Engineer: Our minibinder covers a patch of strands, loops and helices on SecB, a protein-export protein from a Rhodospirillaceae bacterium.

The target is MSDTSANTKQPAPVPIRFLGQFIRDLSFEVPHAPEIFDDMRRTAPDIPVSFDIGARHTGGATFEVSINVSLRASVSERPAFILELAYAAMVEVDPRAVSEDQLHPALLIEIPRYLFPFVRQIVSDLTVGGGFPPLMLQMVDFVDLYRRKFGDQPQKIELLASAQA

The starting binder is SIERYEEAAELTPVRLIVEEDENGNPVRMAAVEAYGKEFRFRVPKDAVSEEALEEALLTAKFNALLELSPKEFEEYQKELAAAQ

Co-folded model of the target and the binder:
Amino acid sequence: MSDTSANTKQPAPVPIRFLGQFIRDLSFEVPHAPEIFDDMRRTAPDIPVSFDIGARHTGGATFEVSINVSLRASVSERPAFILELAYAAMVEVDPRAVSEDQLHPALLIEIPRYLFPFVRQIVSDLTVGGGFPPLMLQMVDFVDLYRRKFGDQPQKIELLASAQA
Amino acid sequence: SIERYEEAAELTPVRLIVEEDENGNPVRMAAVEAYGKEFRFRVPKDAVSEEALEEALLTAKFNALLELSPKEFEEYQKELAAAQ
């Protein structure tokens, strides 16, 4: 007897199996090296960060979920570095255990939230490797990011991670 | 559920068109219209058999529906039901 229809304020966790994670695309450029490093000692860079989230169905019950990060650091209106990263995961979602109200936020809020620490580390490593101080991305409000993209108030979702195969 | 997306995708129109990439090479595109919005997805080069093409087009329709918010998708389902 596993039916829990009496009270729906706390929906069951969404079962997700991670099949793999990978860098889909990465570019890092320092167009004004080495002169820009002198400028950076005198003036702190302006580093606007933009994030985007995406999901695509790849067949059956599998989806690819991505976080896209764009960074364009500048000093005195010249680019210091340009970083583009698309980081992705392949996930399997149980089609019988997930309503459509749960599927969209699971793919576009909760899975990106899971992926973010990896994105944060990659960005830090790239900036250090590029000769800059490490850039530590701040926490991202993925609910707010979802709401800005889709204009909806998302259903609160908890993921239930499958055991490792 | 995924089934509701699949059912809506079956009813969603798609056109196969050809565009040029940045090098001037032809690229097959799936043009999907849903909820008054148009989406375009690249058709994989290896989708050459009739079955592979049908699967690619159905996937493109599904992916178009994922670009809709859940509220938009719910309204679109109502539009599809009313049109039947």

Analyst: All the structures are computed, and the binding verdicts come from those models rather than from measurement. Each mutant is compared with the parent, the best design so far.

Engineer: What does Ser69Asp/Pro70Ile do to the binder?

Analyst: It brings a large predicted loss, with no reliable pose. The parent's Ser69 hydrogen-bonds to target Asp152, and its Pro70 rests on target His104. Aspartate may repel Asp152, though either replacement could be responsible.

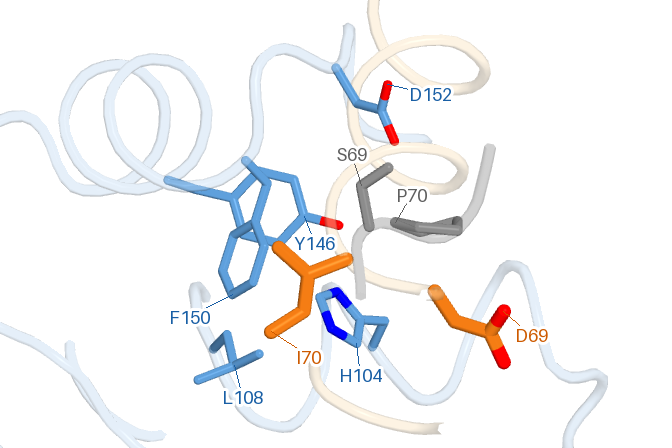
Ser69Asp/Pro70Ile overlaid on the parent's pose near target His104 and Asp152, with old side chains gray, new ones orange and target residues blue. Each close-up shows one of several predicted models, with close polar atoms joined by dashes; the text goes by what most predictions agree on, which may be fewer bonds.

Engineer: And Ser1Met/Tyr5Leu/Leu68Ser/Lys71Asp?

Analyst: Predicted binding is sharply reduced, and placement is uncertain. The parent's Tyr5 lies against target Leu103, while the other three form backbone hydrogen bonds with target Glu100, His104 and Asp152. Their effects can't be separated.

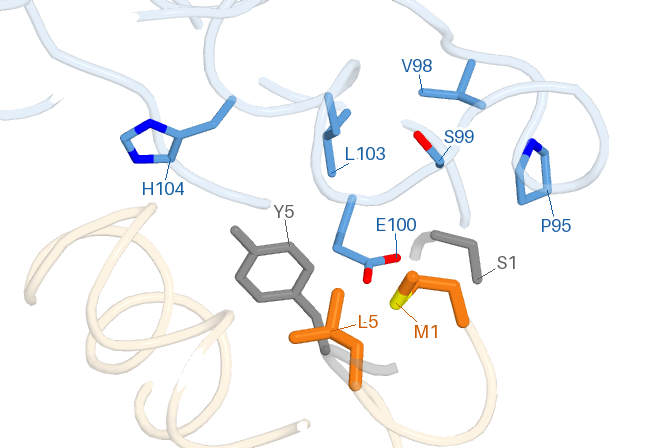
Ser1Met/Tyr5Leu overlaid on the parent's pose near target Glu100 and Leu103.

Engineer: What about Ile2Trp, in the first helix?

Analyst: It comes out ahead in the prediction and becomes the parent. Isoleucine touches target Ala61, Phe63 and Pro95. Tryptophan gives up Ala61 but adds Val93, Val98 and Leu103, so its broad ring probably fills this hydrophobic pocket better.

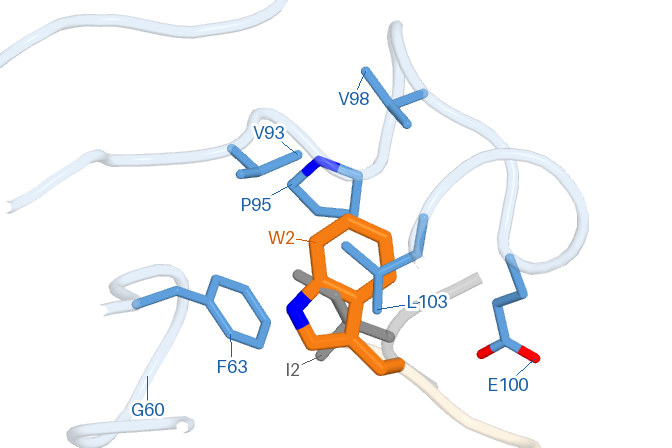
Ile2Trp among target Phe63, Val93, Pro95, Val98 and Leu103.

Engineer: How does Thr59Asn/Asn63Thr/Leu66Gln/Glu74Trp fare?

Analyst: It falls far behind in the prediction, without a dependable pose. The parent's Asn63 hydrogen-bonds to the backbone of target His57, and its Leu66 contacts target Arg56, Phe63 and Leu107. Polar glutamine may suit that largely greasy spot poorly, but it isn't tested alone.

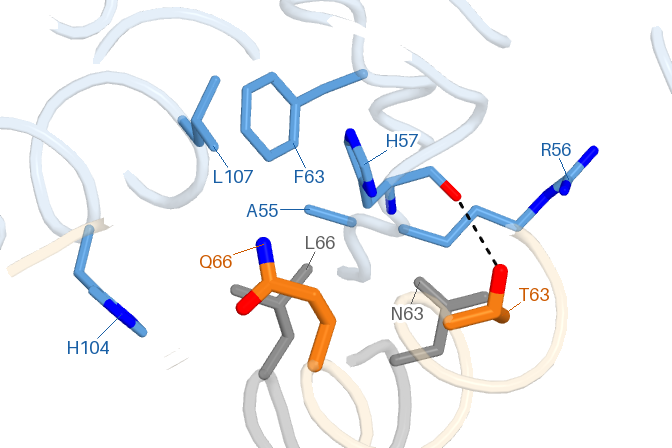
Leu66Gln/Asn63Thr beside target Arg56, His57, Phe63 and Leu107.

Engineer: And Phe62Thr/Glu74Trp?

Analyst: A heavy predicted loss, with no convincing pose. Binder Phe62, in the second helix, lies against target His57 and Phe63, rings that threonine is probably too small to cover. Binder Glu74 has no lasting contact, but tryptophan there could also contribute.

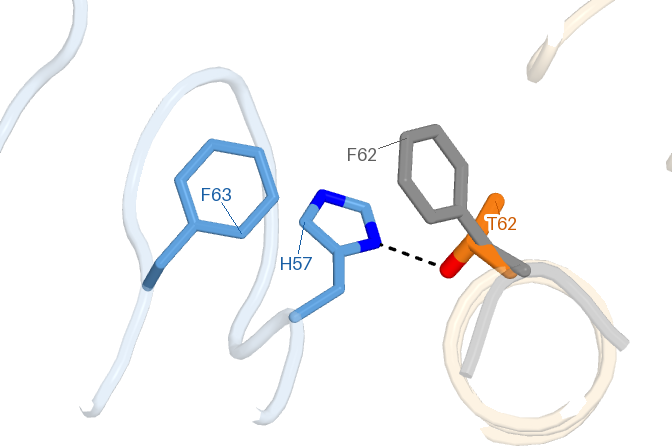
Phe62Thr beside target His57 and Phe63.

Engineer: What happens with Trp2Phe/Arg4Lys?

Analyst: Predicted binding is essentially unchanged, so the parent stays. Phenylalanine keeps most of tryptophan's pocket contacts, suggesting another aromatic ring can serve here. Lysine still touches target Glu100 but lacks arginine's salt bridges to it and target Asp101.

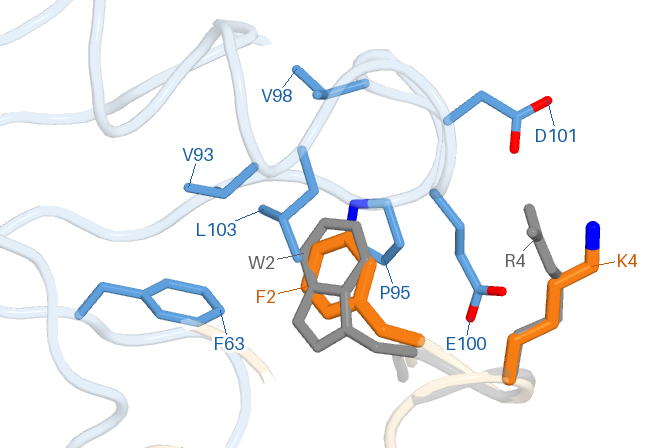
Trp2Phe/Arg4Lys near target Phe63, Glu100 and Asp101.

Engineer: And Asn23Asp/Glu74Ser?

Analyst: That is a predicted gain, and both replacements carry forward. Neither position steadily touches the target before or after, so the cause is unclear. Elsewhere, binder Ser1 and Trp2 gain hydrogen bonds to the backbone of target Pro95, Val93 and Val98, while binder Glu3 and Arg4 lose backbone bonds to target Glu100.

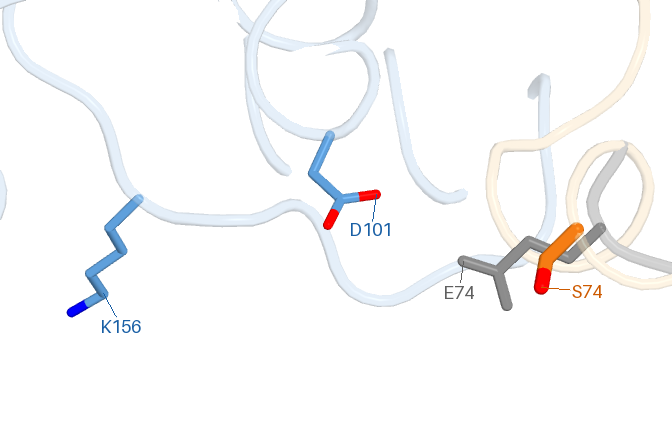
Glu74Ser with target Asp101 and Lys156.

Engineer: What about Trp2Phe/Arg4Asp/Glu6Arg/Pro70Glu?

Analyst: Predicted binding drops steeply. Phenylalanine now reaches only target Ala61, Phe63 and Pro95, without tryptophan's hydrogen bonds. Aspartate loses the salt bridge to target Glu100, and binder position 70 moves from target His104 and Asp152 to Pro105. Since phenylalanine was tolerated earlier, the accompanying charge changes may matter.

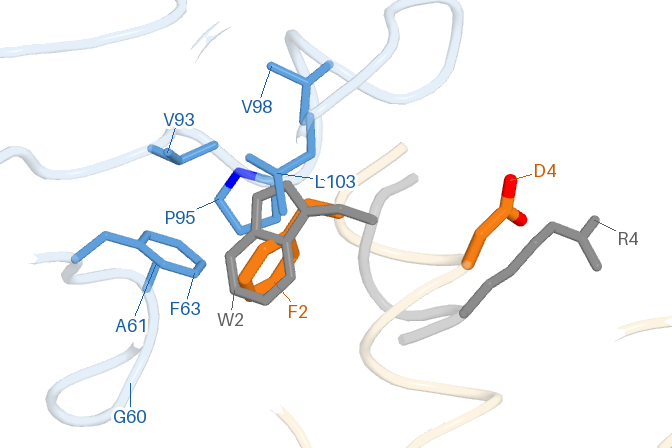
Trp2Phe/Arg4Asp near target Ala61, Phe63 and Pro95.

Engineer: How about Arg4Ala/Ile17Val/Thr59Ile/Gln77Arg?

Analyst: Predicted binding is improved, making this the parent. Alanine still touches target Glu100, and the salt bridge now comes from binder Arg77 in the third helix. Binder Ile59 settles against target Gly59, where threonine only grazed target His57. Binder Val17 makes no steady contact. No single replacement can claim the credit.

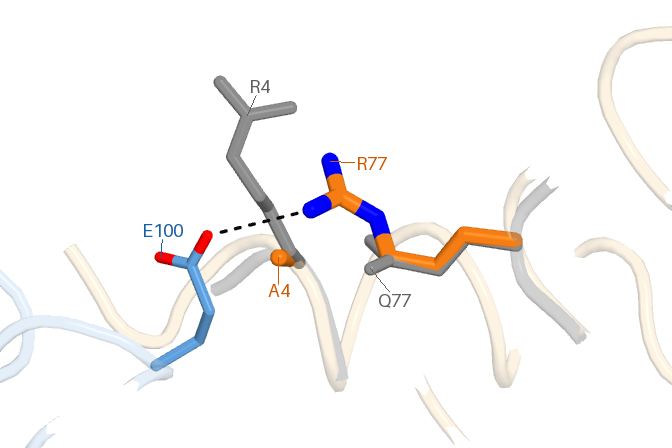
Arg4Ala/Gln77Arg around target Glu100.

Engineer: And Trp2Ile/Ala4Lys/Leu11Glu/Val17Ile?

Analyst: It comes out well behind in the prediction, although lysine forms a salt bridge with target Glu100. Isoleucine loses target Pro95, Val98 and Leu103 along with tryptophan's hydrogen bonds, which seems the likeliest cause. Binder positions 11 and 17 stay off the interface.

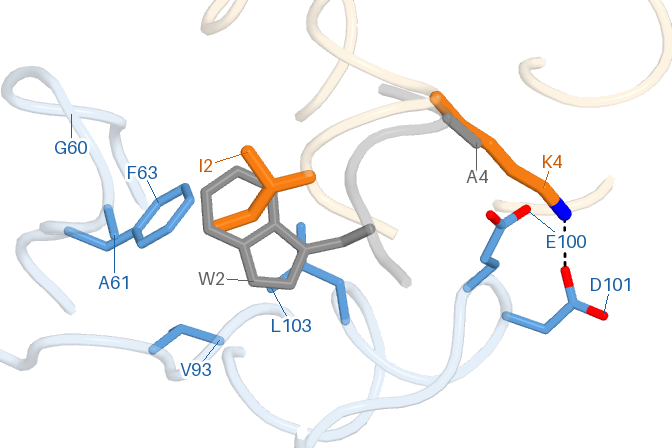
Trp2Ile/Ala4Lys near target Phe63, Val93 and Glu100.

Engineer: What does Trp2Phe/Ala4Glu/Ile59Ser/Lys71Asp give?

Analyst: A predicted loss. Phenylalanine misses target Val98 and Leu103, and glutamate loses touch with target Glu100. Binder Asp71 sits near target Asp152, replacing a backbone hydrogen bond with likely repulsion. Serine's new bond to target His57 apparently can't compensate.

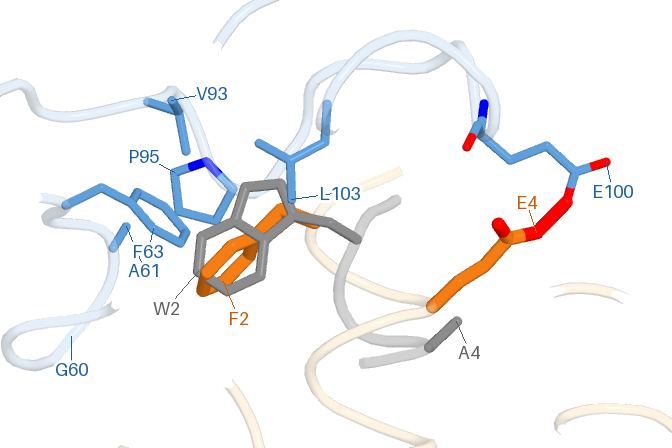
Trp2Phe/Ala4Glu near target Phe63, Glu100 and Leu103.

Engineer: And Ser1Gly/Leu66Lys?

Analyst: Predicted binding is greatly reduced, and no trustworthy pose emerges. The parent's Ser1 bonds to target Pro95 and Glu100, and glycine lacks its hydroxyl. Lysine would put positive charge where leucine meets target Arg56 and Phe63. Either could hurt.

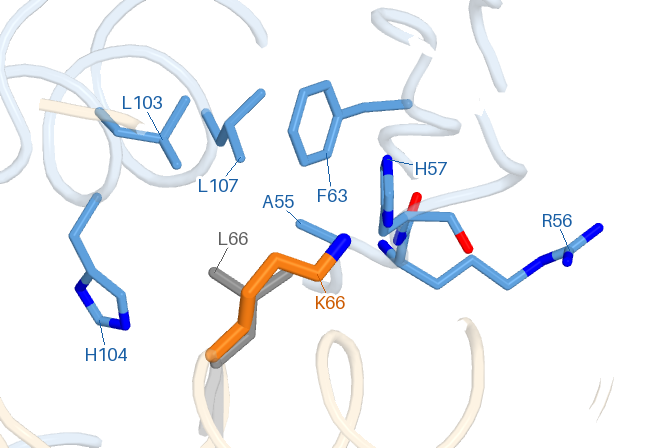
Leu66Lys overlaid on the parent's pose near target Arg56 and Phe63.

Engineer: How does Trp2Ile/Phe41Leu/Ile59Asp/Ser74Glu compare?

Analyst: The prediction puts it far behind. Isoleucine loses target Val93 and Val98, and binder Glu74 brings like charge near target Glu100; both plausibly cost something. Binder Asp59 hydrogen-bonds to target His57 instead of resting on Gly59, while binder position 41 has no steady contact.

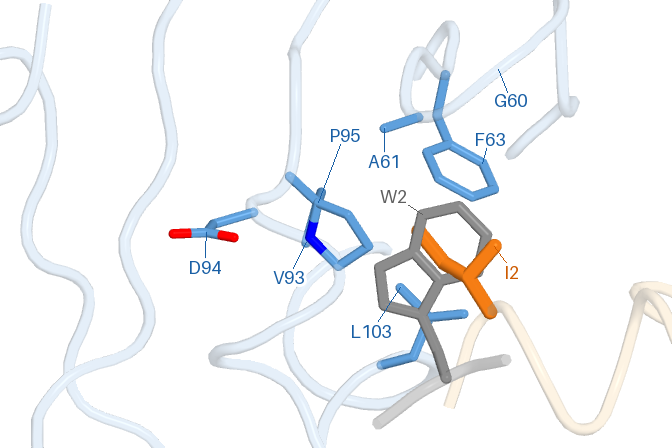
Trp2Ile among target Ala61, Phe63, Pro95 and Leu103.

Engineer: What about Phe62Asn alone?

Analyst: It causes a large predicted loss. Asparagine touches and hydrogen-bonds to target His57 but no longer reaches target Phe63, and binder Trp2 loses some contacts too. I infer that aromatic packing is worth more here than a polar bond.

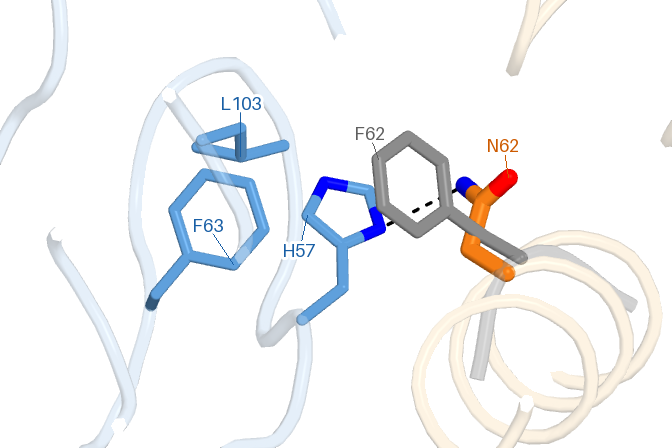
Phe62Asn beside target His57 and Phe63.

Engineer: And Trp2Leu/Val14Ala/Phe62Ile/Lys71Glu?

Analyst: Predicted binding falls sharply, and the binder shifts. Leucine keeps only target Ala61 and Phe63, isoleucine only target His57, and glutamate loses the bond to target Asp152. Hydrophobicity alone may not replace the two rings, though the other replacements cloud that reading.

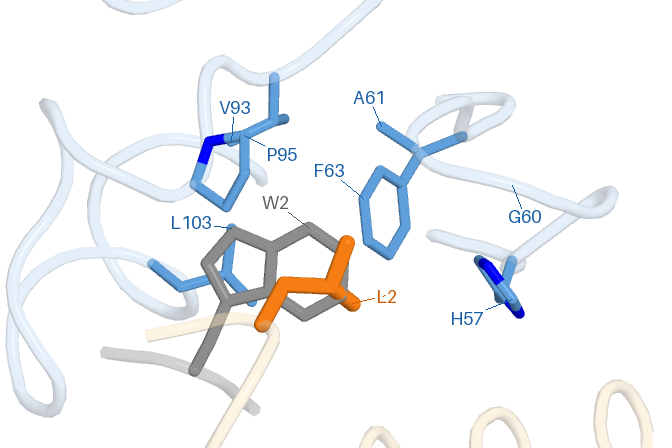
Trp2Leu near target Ala61, Phe63 and Pro95.

Engineer: What comes of Ser1Ala/Glu3Gln/Ser69Asn/Pro70Gln?

Analyst: A major predicted loss, with a different pose. Binder Ser1's hydrogen bonds vanish, position 69 leaves target Phe150 for Gly131, and position 70 leaves target His104. These new contacts reflect the move without revealing which replacement drives it.

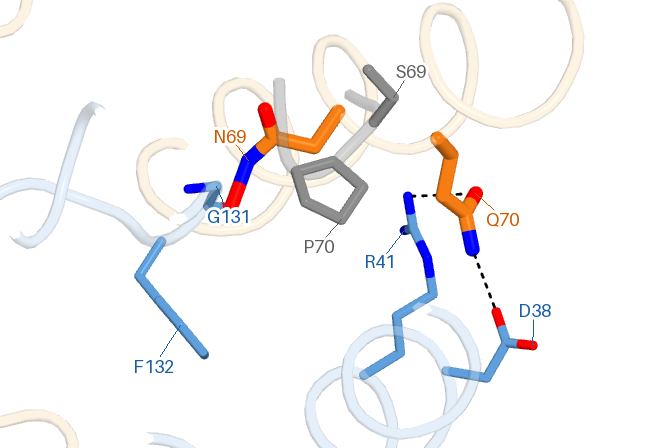
Ser69Asn/Pro70Gln near target Gly131 and Phe132, with the old binder overlaid on the new pose.

Engineer: And Ser1Arg?

Analyst: It comes out behind in the prediction. Arginine leans on target Pro95 but loses serine's hydrogen bonds, and binder Trp2 loses its bonds to target Val93 and Val98. Small, polar serine probably helps seat its neighbour.

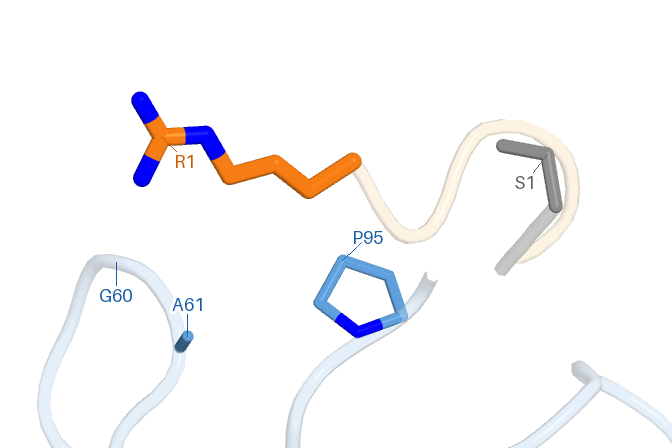
Ser1Arg near target Pro95, with the old binder overlaid on the new pose.

Engineer: Which design is best overall?

Analyst: The one carrying Ile2Trp/Arg4Ala/Ile17Val/Asn23Asp/Thr59Ile/Glu74Ser/Gln77Arg. It is far ahead of the start in predicted binding, with a confidently modelled interface.

Its sequence is SWEAYEEAAELTPVRLVVEEDEDGNPVRMAAVEAYGKEFRFRVPKDAVSEEALEEALLIAKFNALLELSPKEFSEYRKELAAAQ

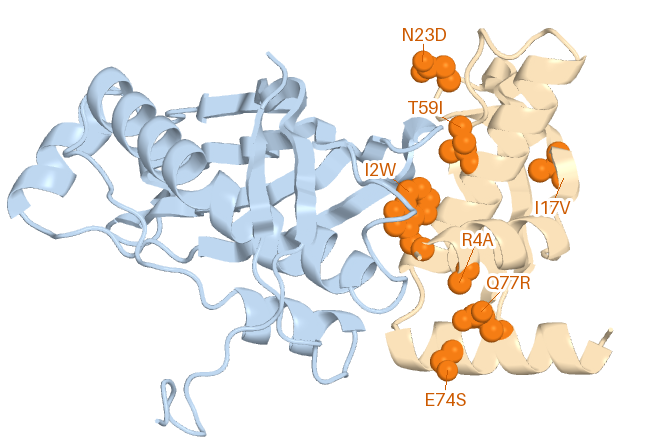
The final complex, with the target pale blue, the binder pale orange and side chains differing from the start as orange spheres.

Engineer: So what does this target want from a binder?

Analyst: The predictions favor tryptophan at binder position 2, filling the pocket around target Phe63, Val93, Pro95, Val98 and Leu103, with serine before it to bond to the target's loop. They also favor phenylalanine at 62, against target His57 and Phe63. Single replacements support all three.

Evidence from combined replacements suggests keeping binder Tyr5 and Leu66 for hydrophobic packing, Asn63 for its bond to target His57, and Ser69 and Pro70 against target Phe150 and His104. A positive partner for target Glu100 fits, and binder Arg77 can supply it. Avoid aliphatic side chains at binder position 2, small or polar ones at 62, polar ones at 66, and acids at 4, 69, 71 or 74, near the target's Glu100 and Asp152.